Designing a minibinder against a methyltransferase domain

The surface this binder covers belongs to a methyltransferase type 11 domain-containing protein. It consists of a helix, the loop that follows it and neighbouring strands, and it offers a mix of charged side chains, nonpolar patches and exposed backbone.

Target sequence: MPGWKKDNYWSKFAKSYDEATEYVVGKPLRQAVRARLLQEGGLGRLVEFGCGTGFFTEAIAEKAVHVLATDISSEMLQVAGERLARFHNITLQVADCRKTGYSSRTFDTVLVVNVLQTIDKPSLVLKESSRILRSGGLLLVISYTDYGLSLLEKMIIGIRYFTVFGLPPIGRIRNFSPAEMERLVEREGFEVLQSELIGGKPKAIYLKARSTPAASSGRRFVEGC

Starting minibinder, 63 residues: MKKVRIKLNKEQLLERQLYDESNQAEIQEIEAELIKIKKGYAQVFIKDKGMIPGVPKENVEEI

Structure prediction before any mutation:
């Protein structure tokens, strides 16, 4: 495969990713998040960061004019291509969501799926999201979390994760609280429109935010350059 | 990796953001690499565009 096929840590899990993830977080949670996404509409030109096998991509495909579904793993994208074969408005690309190379102000919606908790500097993903969104564009963030669970419940989730995935590539699994996620998103120039926790044990953060050029702190970040 | 040519009409090209405005032809041909065919659809890779799922296999010709 020429320039699109890249090997990375997650590539070895592509064939079993859906089953492994359901073992860790439960099928009911995945279905609840999917159901929540089905309530969206008018997403326009959408880019998805962390599309994985396309499970959530499938839920929003008919809600957007075009979906650019991205992931760092080309093996994940091959699986996603199989899932998404019936749709005519999908492009799949390998991309680093911290620095995509996409033109500024190109997209109506950015969907970020289970990426922020796996990256050392999640602010870079949000800065890139702000850059490529049109003014007033929509940011959707989904992040699994063990927030609100007892210590024992957190340990059980961790054991399940280790059983199917082993140690994570950066050496930890980050778990945002809703307040932490809201502060992070707001710091990067977004106005939070809705923030909710979905599911039971564990949960998913589902956050909607709007890009606000006047409120964007990106101007302050760039002034020292 | 198997090289193919895909033939799509304007509507299909626009849906996939593949339409070449400079050409203006109703049917355009695009060179691609075939990744796989499943259930009547081809998954292809197009240089500078990415992987495109859901191309009807009858629109794909091996080169």
């Amino acid at each position: 495969m020429p320039g699109w096929k890249k090997d990375n840590y997650w590539s070895k899990f592509a064939k079993s990713y859906d089953e492994a993830t359901e073992y860790v977080v439960g099928k009911p949670l995945r279905q609840a998040v999917r159901a929540r996404l089905l309530q969206e509409g008018g997403l326009g030109r959408l880019v998805e960061f962390g599309c994985g096998t396309g499970f959530f991509t499938e839920a929003i495909a008919e809600k957007a004019v075009h979906v650019l579904a991205t992931d760092i793993s080309s093996e994940m994208l091959q699986v996603a291509g199989e899932r998404l074969a019936r749709f005519h408005n999908i492009t799949l690309q390998v991309a680093d969501c911290r620095k995509t190379g996409y033109s500024s102000r190109t997209f109506d919606t950015v969907l970020v799926v289970n990426v922020l908790q796996t990256i050392d500097k999640p602010s870079l993903v949000l800065k890139e999201s702000s850059r490529i969104l049109r003014s007033g564009g929509l940011l959707l963030v989904i992040s699994y979390t063990d927030y609100g669970l007892s210590l024992l419940e957190k340990m059980i989730i961790g054991i399940r994760y280790f059983t199917v995935f082993g140690l994570p590539p950066i050496g930890r699994i980050r778990n945002f609280s809703p307040a932490e996620m809201e502060r992070l998103v707001e710091r990067e120039g977004f106005e939070v429109l809705q923030s909710e926790l979905i599911g039971g044990k564990p949960k998913a953060i589902y956050l909607k935010a709007r890009s606000t050029p006047a409120a964007s702190s990106g101007r302050r970040f760039v002034e020292g350059c | 990796m198997k090289k193919v040519r895909i033939k799509l009409n304007k509507e299909q090209l626009l849906e996939r953001q593949l339409y070449d405005e400079s050409n203006q032809a109703e049917i355009q041909e695009i060179e691609a690499e075939l990744i796989k065919i499943k259930k009547g659809y081809a998954q292809v890779f197009i240089k500078d565009k990415g992987m495109i799922p859901g191309v009807p296999k009858e629109n794909v010709e091996e080169i």

All structures and binding effects here are computed estimates that only experiments could confirm. Each trial alters the incumbent, the best design so far, and is compared with it.

What happens with Arg16Asn, in the binder's first helix?

Prediction: A large loss, so the starting design stays. Arg16 rests against the target's His88, whereas the variant cannot be placed reliably on the target. Asparagine may be too short to give the same support, though its contacts are unknown.

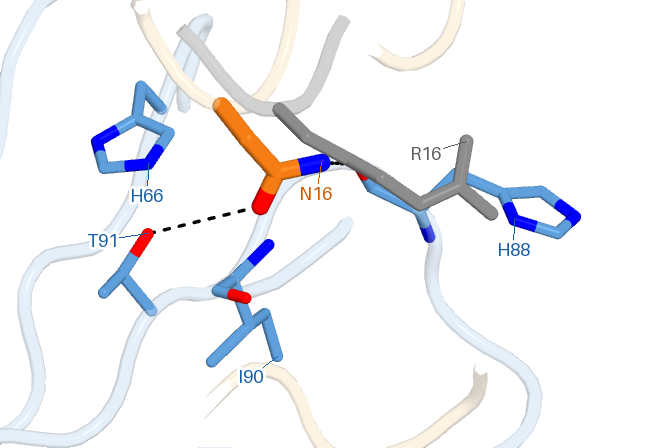
Arg16Asn near target His66, His88, Ile90 and Thr91, with the old side chain gray, the new one orange and target residues blue. These views use one predicted model apiece and draw its polar contacts as dashes; the text counts only contacts that most of the models share.

How does the binder fare with Met1Glu at its tip and Lys38Ala in its second strand?

Prediction: It ranks about the same, and neither substitution is kept. Position 1 has no lasting target contact in either form. Alanine gives up Lys38's salt bridge, a pairing of opposite charges, with target Glu82, while binder Tyr41 gains contact with target Ala85. That bridge may be dispensable, or its loss offset.

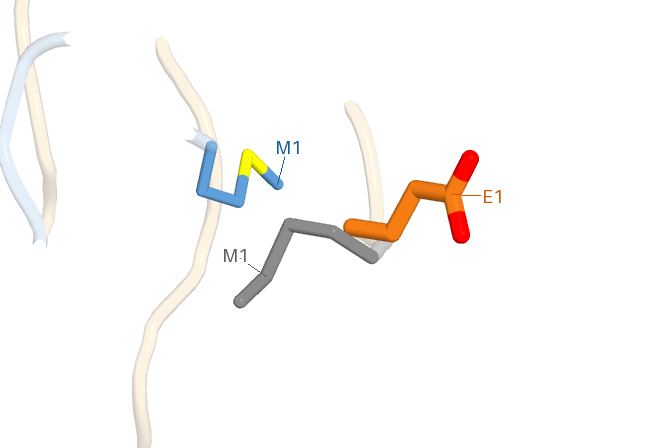
Met1Glu, shown with the target's own Met1.

What about Arg16Lys in the helix, together with Glu33Lys in the second strand?

Prediction: The pair is expected to diminish binding and is dropped. Lys16 hydrogen-bonds to the backbone of target His88 instead of packing against that residue, and binder Tyr41 and Gly54 also pick up His88 contacts. Position 33 remains uninvolved. Positive charge alone may not replace arginine's flat end group, but either substitution could be responsible.

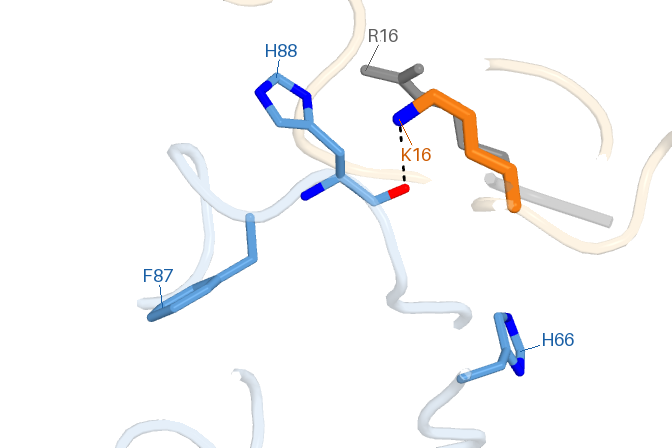
Arg16Lys beside target His66, Phe87 and His88.

What does Gln17Glu do in the loop after the helix?

Prediction: It ranks better and becomes the incumbent. Glutamine lies against target His66; glutamate keeps that contact and also packs against target Arg45, forming a salt bridge. A long, charged side chain that engages both residues plausibly suits this polar patch.

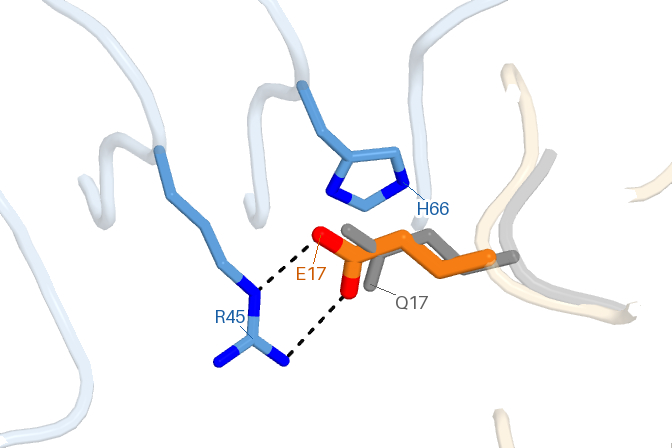
Gln17Glu with target Arg45 and His66.

And if that loop position takes Glu17Pro?

Prediction: A large loss, and Glu17 stays. Proline still touches target His66 but lets go of Arg45. Binder Gly54 also loses its backbone hydrogen bond to target Ala85, although binder Lys36 gains packing with target Glu82. Proline's rigid ring may reshape the loop and shift how the binder sits.

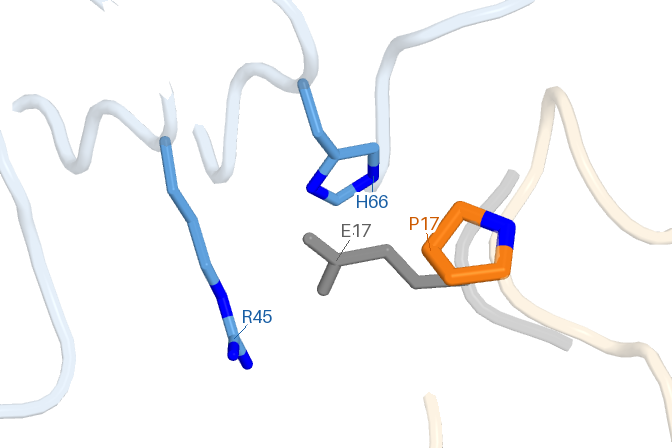
Glu17Pro with target Arg45 and His66.

What follows from combining Glu15Ser in the helix with Lys38Val in the second strand?

Prediction: A gain, and both are carried forward. Where Glu15 leaned on target His88, Ser15 hydrogen-bonds to that residue's backbone and uses its own backbone to bond to target His66. Val38 trades the salt bridge with target Glu82 for nonpolar contact with Ala85. Binder Ile35, Phe45 and Met51 all leave target Trp4. The smaller side chains may allow a closer fit, but their contributions cannot be separated.

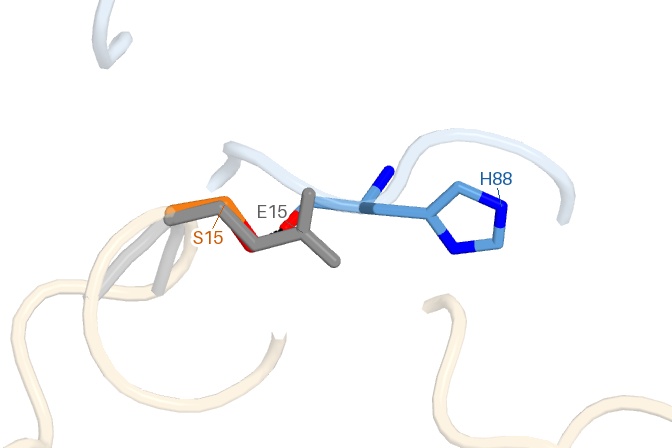
Glu15Ser next to target His88.

How does Met51Ile, in the fourth strand, compare?

Prediction: Essentially no change, so methionine remains. Isoleucine preserves both the packing and the backbone hydrogen bond with target Leu92, while exchanging target Leu77 for Trp4. Binder Lys36 also settles against target Glu82. Either nonpolar side chain seems adequate here.

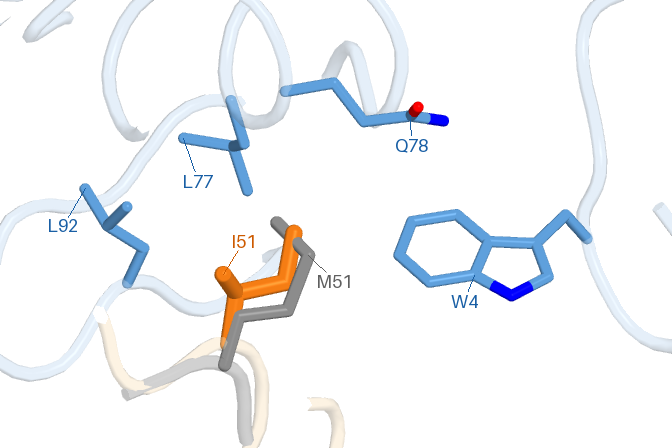
Met51Ile among target Trp4, Leu77, Gln78 and Leu92.

Where does Arg16Leu in the helix leave the design?

Prediction: It ranks worse and is set aside. In the incumbent, Arg16 both packs against and hydrogen-bonds to target His88. Leucine touches His88 and Asn89, but its side chain cannot make that bond. Binder Gly54 loses its bond to target Ala85, and binder Met51 leaves target Leu77. New packing against target Trp4 and Glu82 apparently does not compensate.

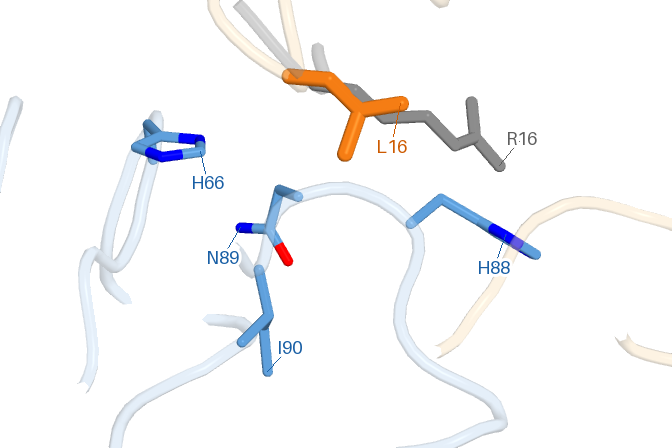
Arg16Leu near target His66, His88, Asn89 and Ile90.

What is the effect of Gln43Leu, in the third strand?

Prediction: The substitution is expected to boost binding and joins the incumbent. Glutamine only grazes target Leu77, Gly81 and Leu92, whereas leucine sits against Gly81. Because glycine has no side chain, it leaves a shallow hollow on the helix that leucine may fill well. Packing also appears between binder Lys36 and Val38 and target Glu82, and between binder Pro53 and target Leu84.

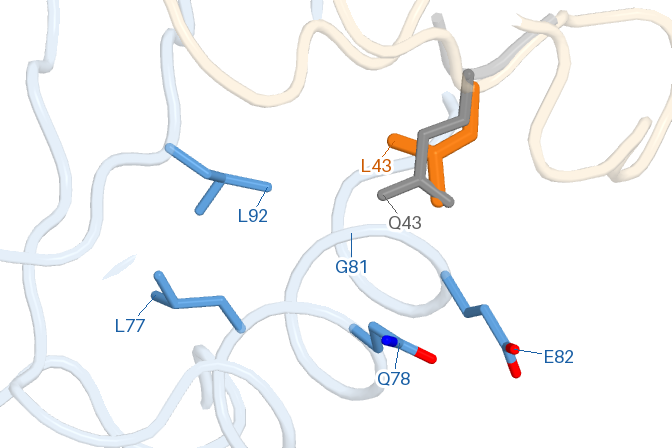
Gln43Leu among target Leu77, Gln78, Gly81, Glu82 and Leu92.

What if Glu17Arg reverses the charge in the loop?

Prediction: The design ranks about level, and Glu17 is retained. Arginine still packs against target Arg45 and His66, but the salt bridge gives way to neighbouring positive charges, and binder Ser15 loses its bond to His66. The contacts do not explain this tolerance, which suggests the salt bridge is not essential.

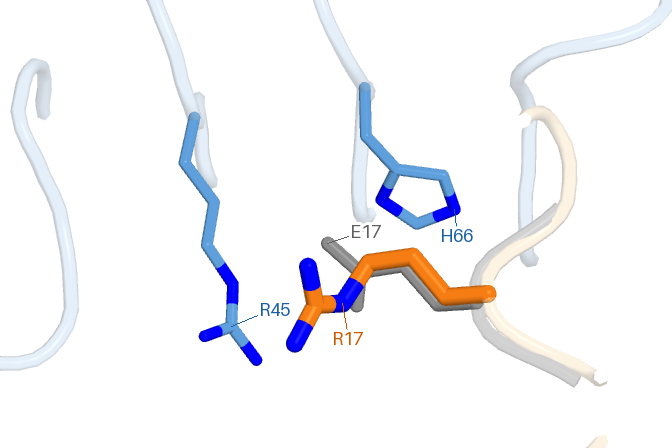
Glu17Arg with target Arg45 and His66.

How does the third strand respond to Leu43His?

Prediction: The variant ranks far worse, so leucine stays. Histidine keeps contact with target Gly81 and extends to Glu82 and Ala85. Binder Val38 loses both of those latter partners, and binder Tyr41 loses Ala85. The polar ring seems to displace its neighbours, so one residue can gain contacts while the interface suffers.

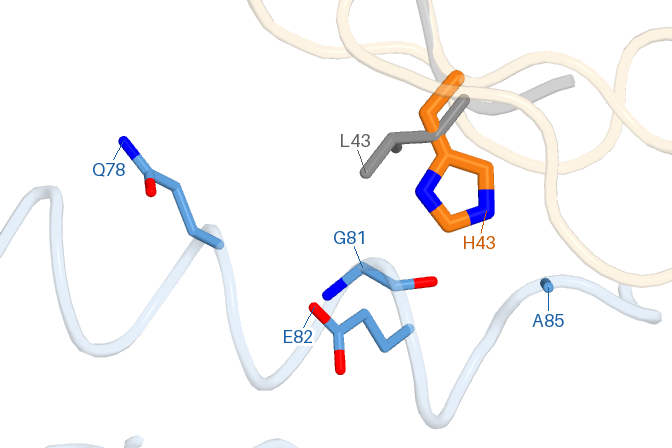
Leu43His beside target Gln78, Gly81, Glu82 and Ala85.

What comes of Leu43Thr in the third strand with Lys49Leu in the fourth?

Prediction: A large loss, and neither is kept. Position 49 still bonds to target Gln93 through its backbone, which leucine supplies as lysine did. Thr43 only brushes target Gly81, binder Val38 leaves target Glu82 and Ala85, and binder Ser15 loses its bond to target His66. Threonine's shorter reach is a plausible cause, though Lys49Leu may contribute.

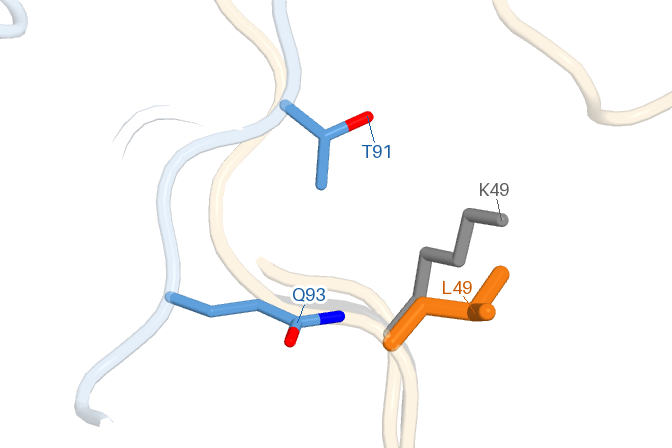
Lys49Leu alongside target Thr91 and Gln93.

How do Glu17Lys in the loop and Val38Gln in the second strand fare together?

Prediction: They are expected to diminish binding sharply and are discarded. Lys17 still touches target Arg45 and His66, but brings a like charge to Arg45. Gln38 scarcely reaches target Glu82 and no longer covers Ala85. Binder Ser15 loses its bond to target His66, and binder Tyr41 leaves target Arg86. Since arginine was tolerated at 17, losing valine may matter more, but this remains an inference.

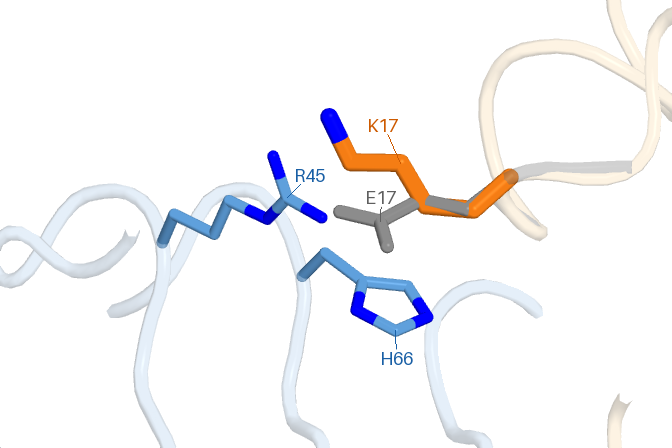
Glu17Lys with target Arg45 and His66.

What about Arg16Ser in the helix with Met51Asn in the fourth strand?

Prediction: The pair ranks far worse, leaving the incumbent in place. Serine replaces arginine's packing against target His88 with glancing contact at His66, His88 and Thr91. Asn51 keeps its packing and backbone bond with target Leu92 but loses Leu77 and Gln78. Both short, polar replacements cover less of the target, and either could account for the loss.

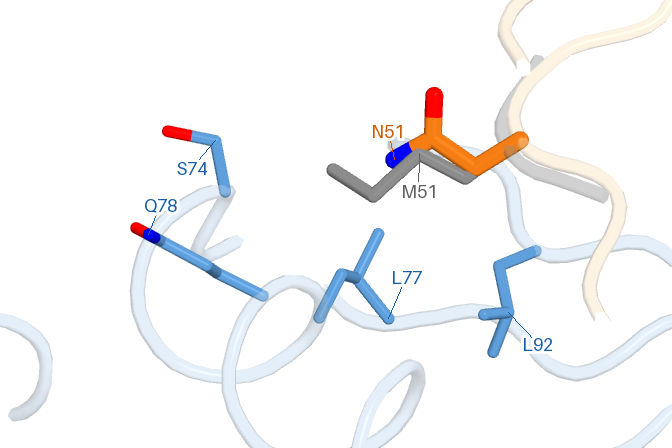
Met51Asn near target Ser74, Leu77, Gln78 and Leu92.

What happens when Glu17Phe puts an aromatic ring in the loop?

Prediction: A loss, so Glu17 remains. Phenylalanine lies against target Arg45 and His66 without a salt bridge, and binder Ser15's bond to His66 disappears. Arginine gave up the same interactions without a penalty, so the difference may be that this patch prefers a flexible, charged side chain to a nonpolar ring.

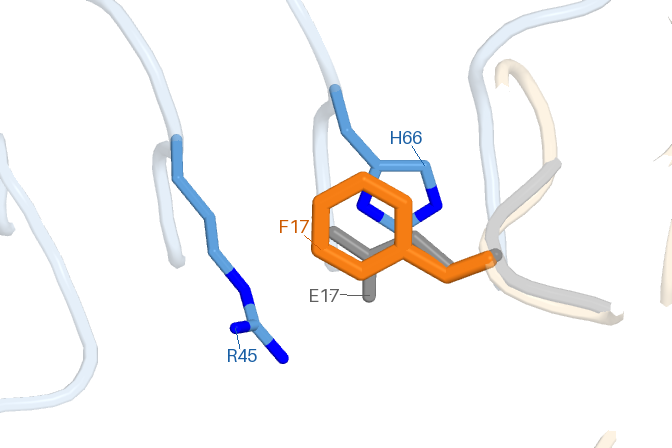
Glu17Phe with target Arg45 and His66.

What results from Lys36Gln in the second strand plus Gly54Ala in the loop after the fourth?

Prediction: A large loss, and both are rejected. In the incumbent, Lys36 forms a salt bridge with target Glu82, and Gly54 bonds backbone to backbone with target Ala85. The variant has no dependable modelled placement. Removing the charge or crowding the loop could each be to blame.

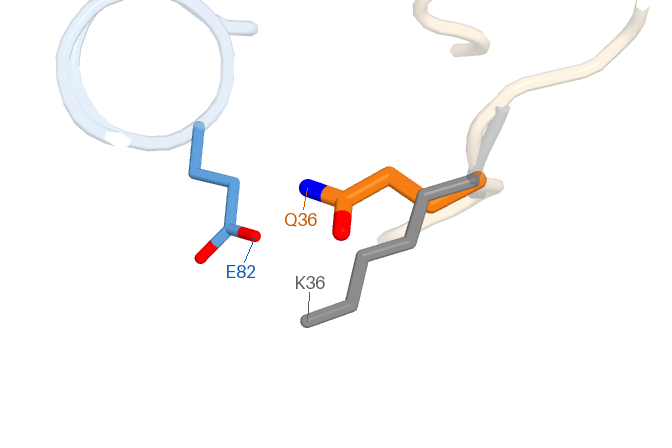
Lys36Gln near target Glu82, with the variant overlaid on the incumbent's pose.

What does Gly54Ser do by itself in that loop?

Prediction: It ranks worse, and glycine stays. Serine gives up the backbone bond to target Ala85, instead bonding to the backbone of Phe87 and touching His88. Binder Ile35, Phe45 and Met51 return to target Trp4. This suggests that even a small side chain here shifts the binder away from its preferred seat.

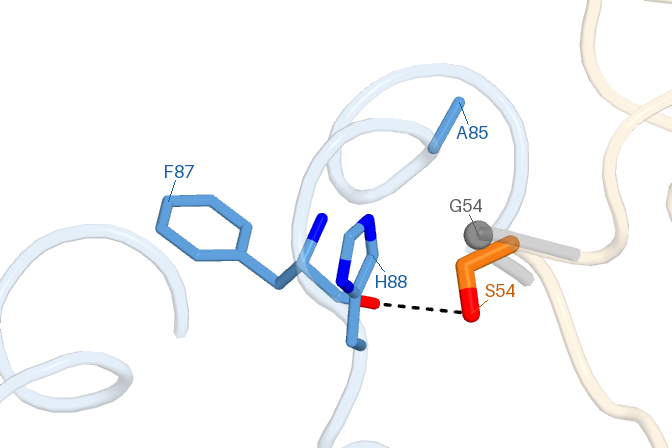
Gly54Ser beside target Ala85, Phe87 and His88.

How does Tyr41Phe, in the third strand, turn out?

Prediction: No appreciable difference, and tyrosine is retained. Both rings rest against target Ala85 and Arg86, so the hydroxyl group appears to add little.

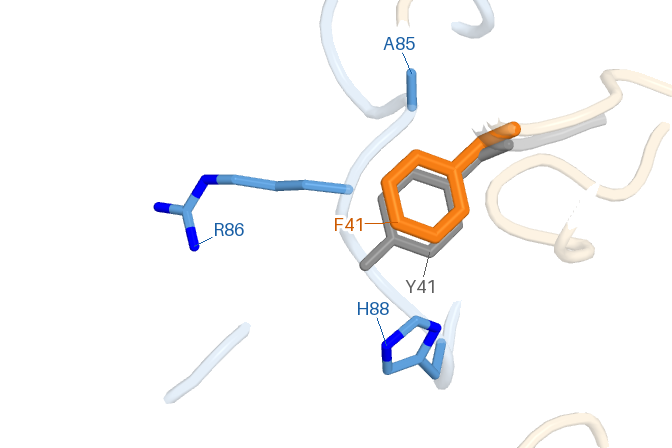
Tyr41Phe near target Ala85, Arg86 and His88.

The best design overall carries Glu15Ser, Gln17Glu, Lys38Val and Gln43Leu. It ranks far better than the start, and its interface is predicted with confidence.

Final sequence: MKKVRIKLNKEQLLSRELYDESNQAEIQEIEAELIKIVKGYALVFIKDKGMIPGVPKENVEEI

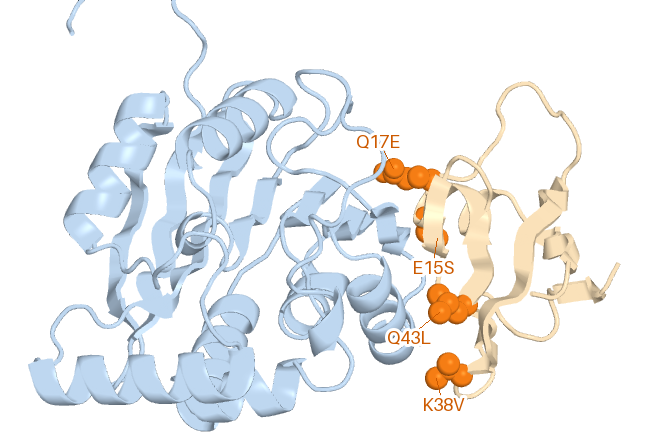
The whole final complex, with the target pale blue, the binder pale orange and side chains that differ from the start as orange spheres.

Along the target's helix, the predictions favor nonpolar packing: binder Leu43 over target Gly81, binder Val38 against target Glu82 and Ala85, and a tyrosine or phenylalanine ring at binder position 41 over the adjoining loop. Val38's gain came jointly with Ser15, which hydrogen-bonds to target His66 and His88. Binder position 51 suits methionine or isoleucine, with its backbone bonded to target Leu92.

Around the target's histidines, the predictions favor arginine at binder position 16 and glutamate at 17, where arginine does about as well. They also favor keeping binder Gly54 against the backbone of target Ala85. Binder Lys36 pairs with target Glu82, though its contribution is never isolated.

The substitutions to avoid in the binder are asparagine or leucine at 16, proline or phenylalanine at 17, histidine at 43 and serine at 54. Glutamine at 38, threonine at 43, asparagine at 51 and alanine at 54 are also suspect, on the weaker evidence of paired substitutions. Extra contact with target Trp4 never accompanies a predicted gain, so it seems a poor trade for the nonpolar packing and backbone hydrogen bonds that seat this binder.